Biochemist: An arginine in a target loop meets both CDR1 and CDR3 of this nanobody. The target is a DUF4279 domain-containing protein from Pseudomonadota, and both chains are numbered sequentially, without an antibody scheme.

Target: MTTTGEVYFAMYGDNFEPDEVTAYIGLTATEIFRKGPRSPDAPLRRNSCWSVSNGKIESDLIDVYEMSEALVTRLAPFAAKIVEAKQKFDLRCVFQTVLWIDQDEEAPMPAIGFGLPVIDFIHIVGATIDIDTYRN

Starting nanobody: QVQLVESGGGLVQAGGSLRLSCAASGFYSPFAITYWYRQAPGKEREWVAAIDHFLGNIEYADSVKGRFTISRDNAKNTVYLQMNSLKPEDTAVYYCYVDSTEEYWGQGTQVTVSA

Predicted starting complex, target first:
């Protein structure tokens, strides 16, 4: 069993259409979740969400500095449009890290941190940071 | 390729308590929502409780408010349903359902409440 990590940038809000965010920014989301039920009997999902990720990485050498920098390199050209979309659509932004950490006592722990380019991007777009860890 | 395994069901007298667990194996979106559903014999499946993994918002069906509590343990990738003050009407197979990139259902666990 090996550690797996993923980093996301996501925008969420109560009353927006994620396809309009894509059109406004010019960047296609990796995942979209829409407010409302997915089936007739399900409770309503309260928020819509528009998110971008470079995908999951499975490795003994998970490095969040590297993963987050790679994502920000992709997102940085869109930073101004992201800021505008945030205001236009009344969105909140989150920079999310998810780690499924190998429970083997001898397995290496992931390196967790963010370099200055990532910190600058997070500040510019007004994102919060969220880190979820799971025993794997 | 997420598998959900419910546990904690059983036979209990009215007024008693049970705690159900829904343990997930595999990876799903951090923006997922986990629901508990139940289905009594001869009845339609109905939702019972929901927890949003990302924002932590919780909802309950009116029939269980104040008696049931849903919670999540991230470290164990497990969602719980604490059921107190159980009534015979709560007798059903209880299922967990995860609304993620894809939909995942567990196999169910039987809860039987005797008068």

Structural biologist: That arginine is R45. All structures and binding effects here come from prediction, not laboratory measurement.

Biochemist: The first trial is T101→S + E103→D. In the binder's CDR3, T101 hydrogen-bonds to target E31, and E103 packs and forms a salt bridge with target R38. Is binding predicted to strengthen or weaken?

Structural biologist: To weaken. Both polar links survive, but the packing on R38 goes, perhaps because aspartate is shorter.

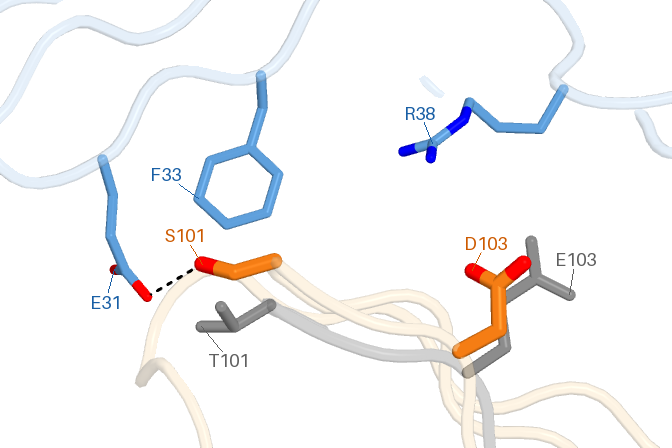
T101→S + E103→D near target E31, F33 and R38, with old side chains gray, new ones orange and target residues blue. The close-ups each come from a single predicted structure, whose polar contacts are dashed; the discussion ignores those that don't recur across predictions.

Biochemist: CDR1's I33 rests on target R45, and CDR2's L55 on target Y12. What would you expect from I33→D + L55→Y?

Structural biologist: Expect much weaker binding. No reliable pose emerges, so contacts cannot tell us which mutation is responsible.

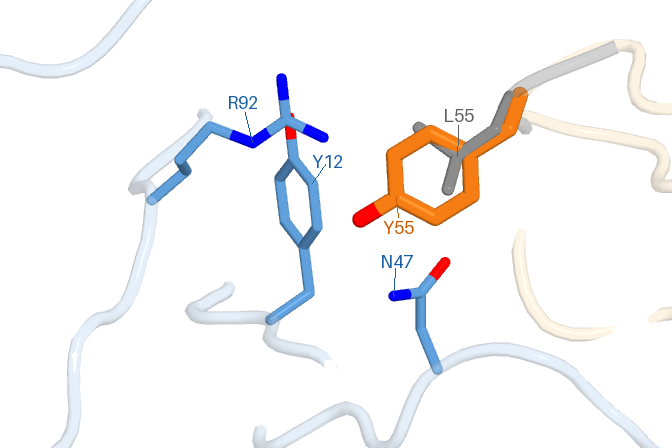
L55→Y, overlaid on the earlier pose, with target Y12, N47 and R92.

Biochemist: CDR1's Y28 has no steady target contact. Should Y28→L change binding?

Structural biologist: Predicted binding stays about level. Leucine grazes target W100, while binder S29 loses target E31 and F33. We keep tyrosine.

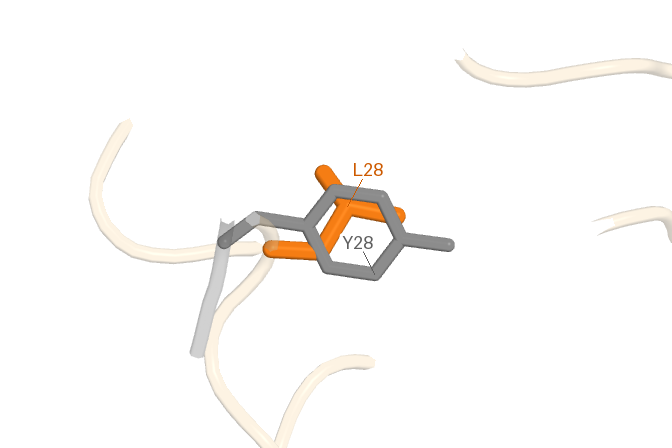
Y28→L, with no target residue close enough to draw.

Biochemist: Binder I58's backbone hydrogen-bonds to target R46, and D99 forms salt bridges with target R38 and R45. How does I58→Q + D99→K compare?

Structural biologist: It is predicted to bind more weakly. The backbone bond to R46 persists, but lysine only brushes R38. Placing positive charge between arginines is the likely cost.

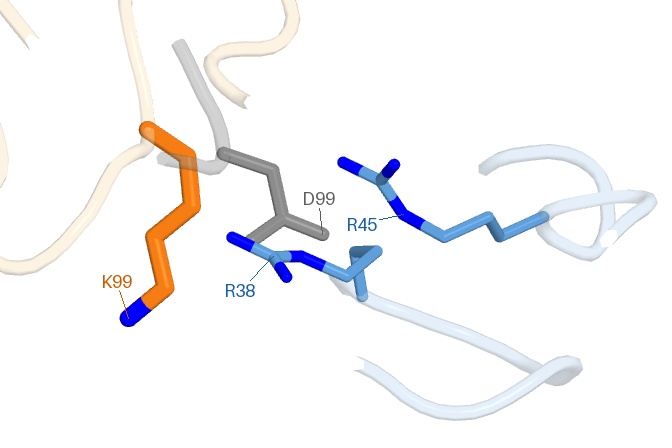
D99→K with target R38 and R45.

Biochemist: CDR1's F31 packs against target Y8, A10, F33 and C49. What does F31→T do?

Structural biologist: Decline, and a large predicted one, with no dependable pose. Threonine is probably too small and polar to cover this patch of strands.

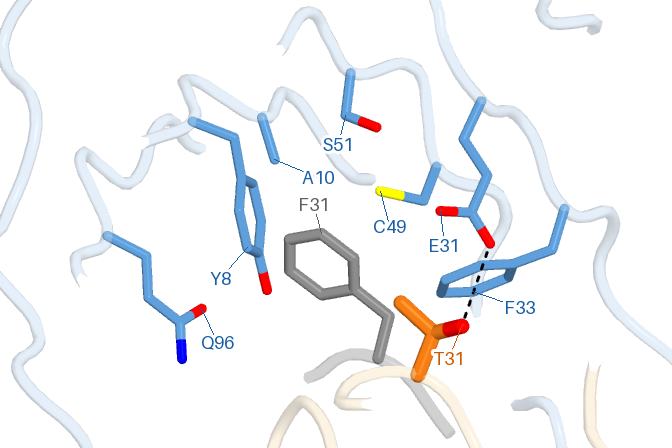
F31→T with target Y8, A10, F33 and C49.

Biochemist: CDR2's N57 lies against target R46. Is N57→D predicted to strengthen or weaken binding?

Structural biologist: To strengthen it. Aspartate keeps the packing and adds a salt bridge to R46, plausibly supplying complementary charge in nearly the same shape. This becomes the working design.

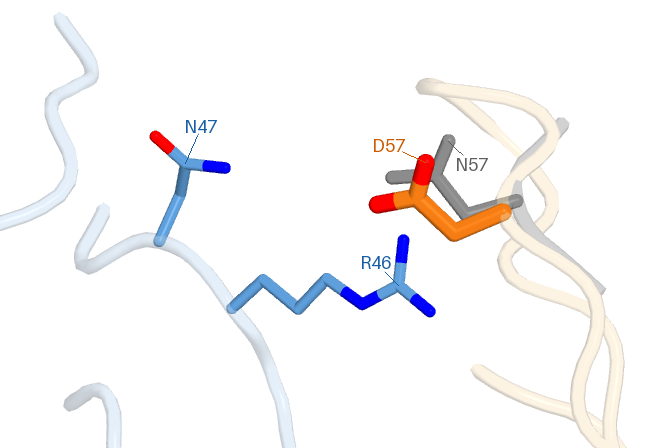
N57→D with target R46 and N47.

Biochemist: Binder D57 now pairs with R46, and S100 grazes target F33 and R45. What would you expect from D57→Y + S100→K?

Structural biologist: Expect far weaker binding, with no trustworthy pose. Removing the acid and adding a positive charge near arginines could both hurt.

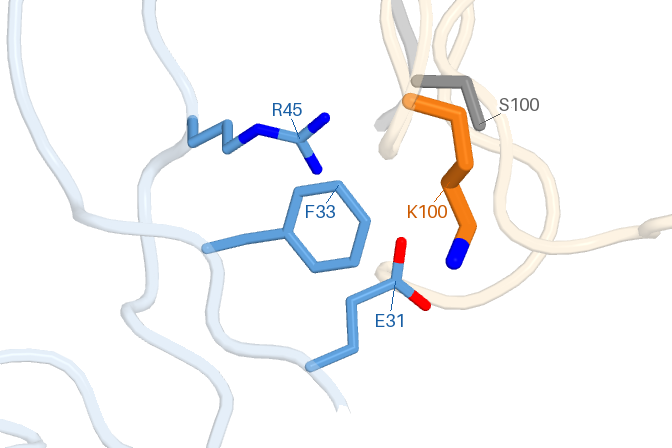
S100→K, overlaid on the earlier pose, with target E31, F33 and R45.

Biochemist: CDR1's F27 covers target T4, E6, K56, V98 and W100, while S100 touches only lightly. Should F27→L + S100→L alter binding?

Structural biologist: The prediction leaves it roughly intact. L27 hardly reaches W100, but binder Y28 takes up K56 and W100, and L100 packs on target F33, possibly compensating. Neither mutation is kept.

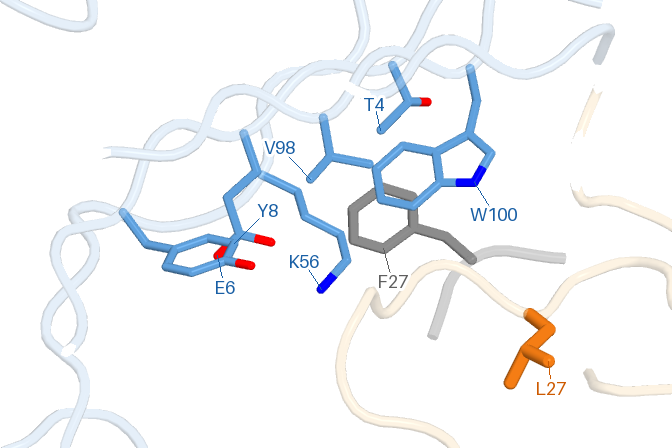
F27→L with target T4, K56, V98 and W100.

Biochemist: In CDR1, P30 sits on target Y8, Q96 and V98, and Y35 on target A42 and P43. How does P30→F + Y35→V compare with the working design?

Structural biologist: It is predicted to bind more tightly, and both mutations carry forward. F30 spans Y8, A10, V94 and Q96, while binder F31 trades Y8 and A10 for Y12 and R45. V35 just skims A42. Neighboring rings may cover the strands better, though neither mutation is tested alone.

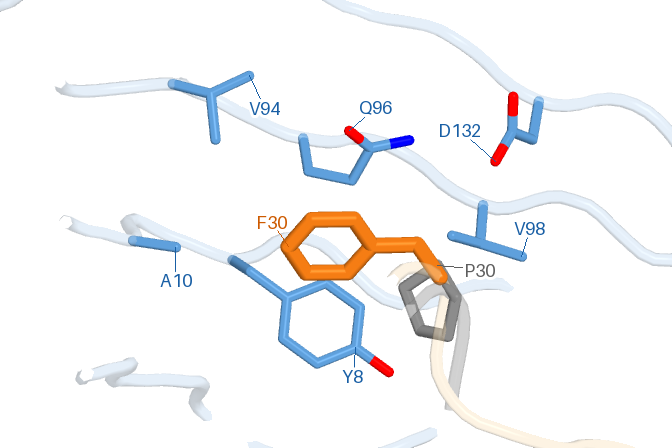
P30→F with target Y8, A10, V94 and Q96.

Biochemist: Binder I33 now contacts target L44. E59 contacts P43 and L44 and has a salt bridge to R46. A verdict on I33→V + E59→V?

Structural biologist: Neutral, approximately, in the prediction. The valines preserve the packing, and V33 adds R45, so that salt bridge seems dispensable here. The working design stays.

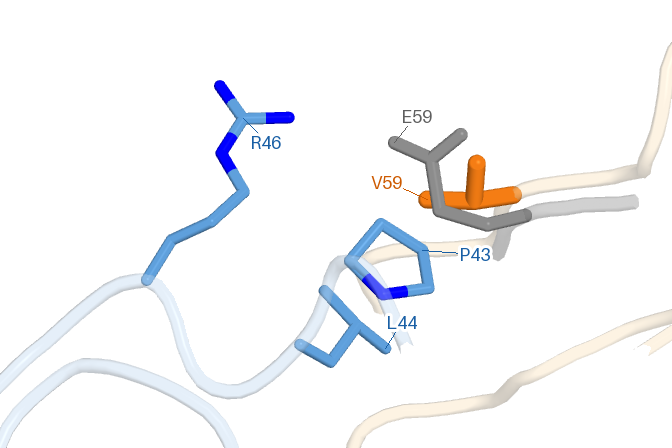
E59→V with target P43, L44 and R46.

Biochemist: CDR2's D52 grazes target L44, and E59 still contacts P43, L44 and R46. Is D52→M + E59→W predicted to strengthen or weaken binding?

Structural biologist: To weaken it. Methionine brushes R45, and tryptophan lies on R46 but leaves P43 and L44. Since the valine variant tolerates losing this acid, bulk or the change at 52 seems the likelier cause.

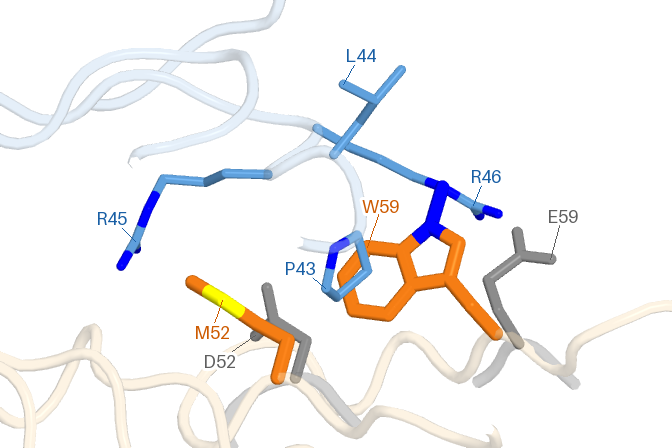
D52→M + E59→W with target P43, L44, R45 and R46.

Biochemist: Binder F30 covers target Y8, A10, V94 and Q96, and CDR3's Y97 skims target R38 and S39. What would you expect from F30→I + Y97→S?

Structural biologist: Expect much weaker binding. Isoleucine contacts Y8 and V98, serine has no stable partner, and binder F31 loses Y12 and R45. The ring at 30 may help position its neighbor.

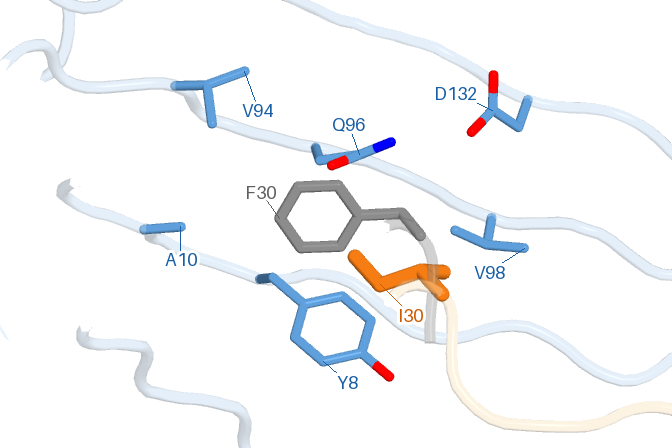
F30→I with target Y8, A10, V94, Q96 and V98.

Biochemist: From those same contacts, should F30→V + Y97→N change binding?

Structural biologist: Yes, greatly for the worse in the prediction. Valine likewise reaches only Y8 and V98, and asparagine holds nothing steadily. Branched side chains may underfill the patch, but both trials also remove Y97, which could support the nanobody's own structure.

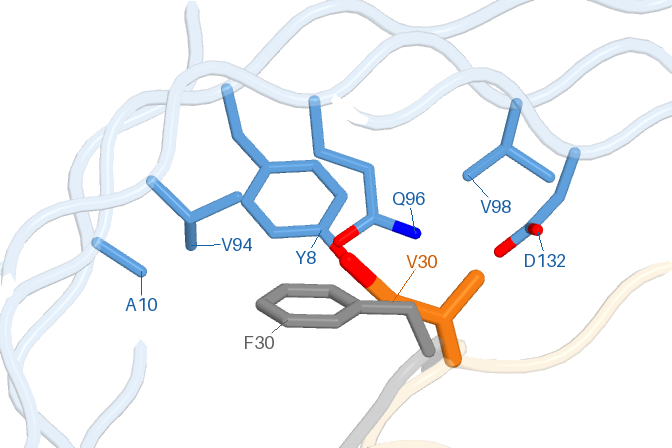
F30→V with target Y8, A10, V94, Q96 and V98.

Biochemist: Binder F31 now packs on target Y12, F33, R45, N47, S48 and C49, and S100's backbone bonds to R38. How does F31→Q + S100→E compare?

Structural biologist: It is modelled to bind far more weakly. Backbone bonds persist, but glutamine packs only on F33 and C49. Together with the threonine result, this suggests position 31 needs a large hydrophobic face, although E100 may contribute.

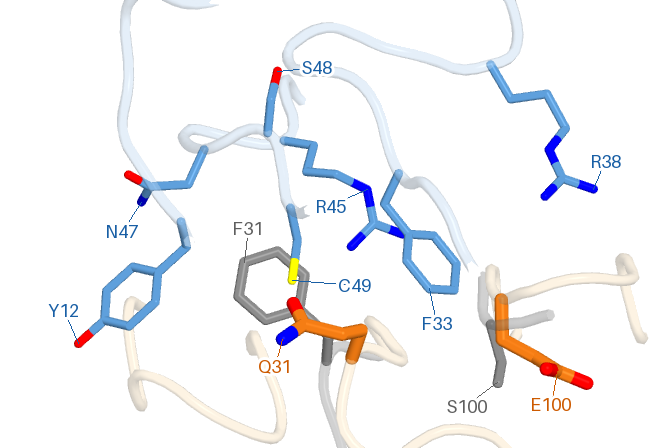
F31→Q + S100→E with target Y12, F33, R38, R45 and C49.

Biochemist: CDR2's I51 makes slight contact with target L44. What is the effect of I51→M?

Structural biologist: Negligible, as predicted. Methionine touches L44 just as lightly, suggesting a peripheral position. We keep isoleucine.

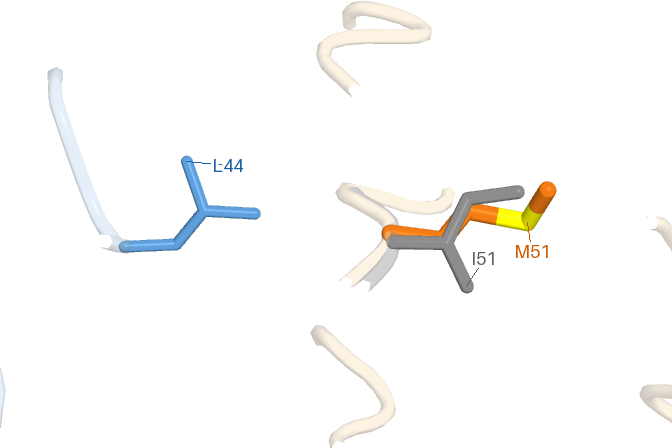
I51→M with target L44.

Biochemist: Binder Y28 grazes target W100, and L55 packs on Y12 and N47. Is Y28→R + L55→Y predicted to strengthen or weaken binding?

Structural biologist: To weaken it greatly. R28 forms salt bridges with target E6 and E31, but the pose shifts. Y55 swaps Y12 for R46, and binder F27 loses K56 and W100. Both variants containing Y55 fare badly, so it may be too bulky, though it never appears alone.

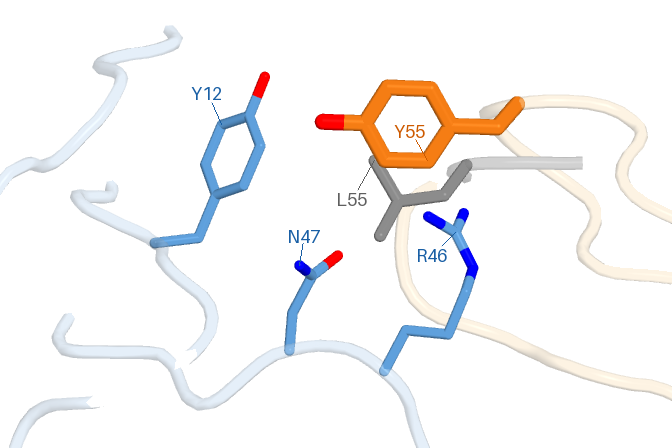
L55→Y with target Y12, R46 and N47.

Biochemist: Binder F27 rests on target T4, K56 and W100, and I33 on L44. What would you expect from F27→Y + I33→T?

Structural biologist: Expect much weaker binding. Y27 loses T4, T33 hydrogen-bonds to R38 instead of packing on L44, and binder F30 loses A10 and V94. Polarity at 33 would fit the aspartate and valine results, but the tyrosine could also be responsible.

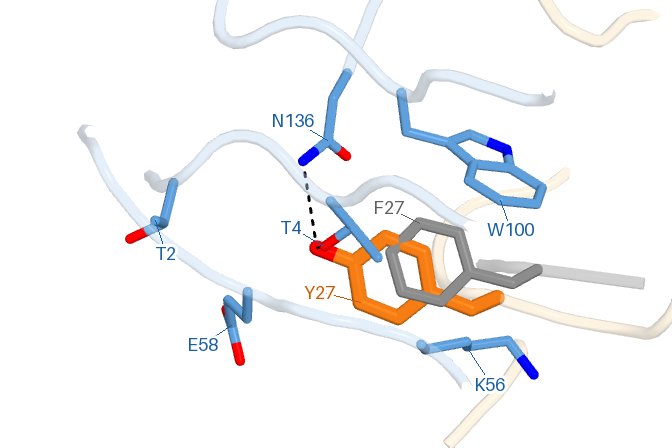
F27→Y with target T4, K56 and W100.

Biochemist: Which design comes out best overall?

Structural biologist: The one carrying P30→F + Y35→V + N57→D. Its predicted binding is far better than the start's, with moderate confidence in the interface.

Final nanobody: QVQLVESGGGLVQAGGSLRLSCAASGFYSFFAITVWYRQAPGKEREWVAAIDHFLGDIEYADSVKGRFTISRDNAKNTVYLQMNSLKPEDTAVYYCYVDSTEEYWGQGTQVTVSA

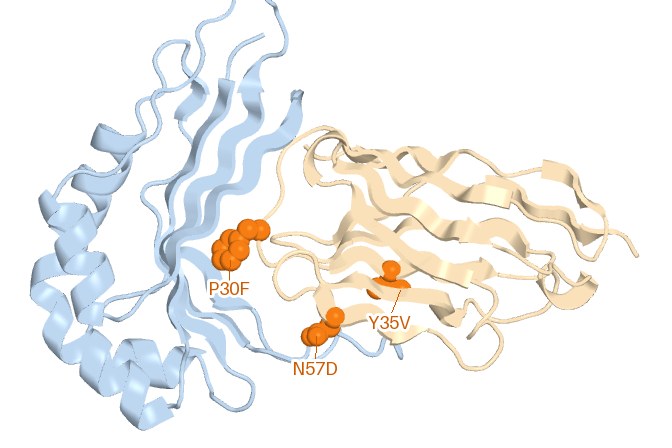
The final complex, with target pale blue, binder pale orange and side chains differing from the start as orange spheres.

Biochemist: What does this target want from a binder?

Structural biologist: The predictions favor aromatic rings at binder 30 and 31, covering the target's strands around Y8, A10, Y12, F33 and V94. They also favor acids facing its loop arginines: D57 at R46, and D99 at R38 and R45. The single mutations at 31 and 57 give the clearest evidence.

Paired trials suggest keeping 33 aliphatic, L55 against Y12, and Y97 and E103 in place, while 51 and 59 tolerate modest hydrophobic replacements. The predictions argue against polar residues at 31, lysines near the arginines, and extra bulk at 55 or 59.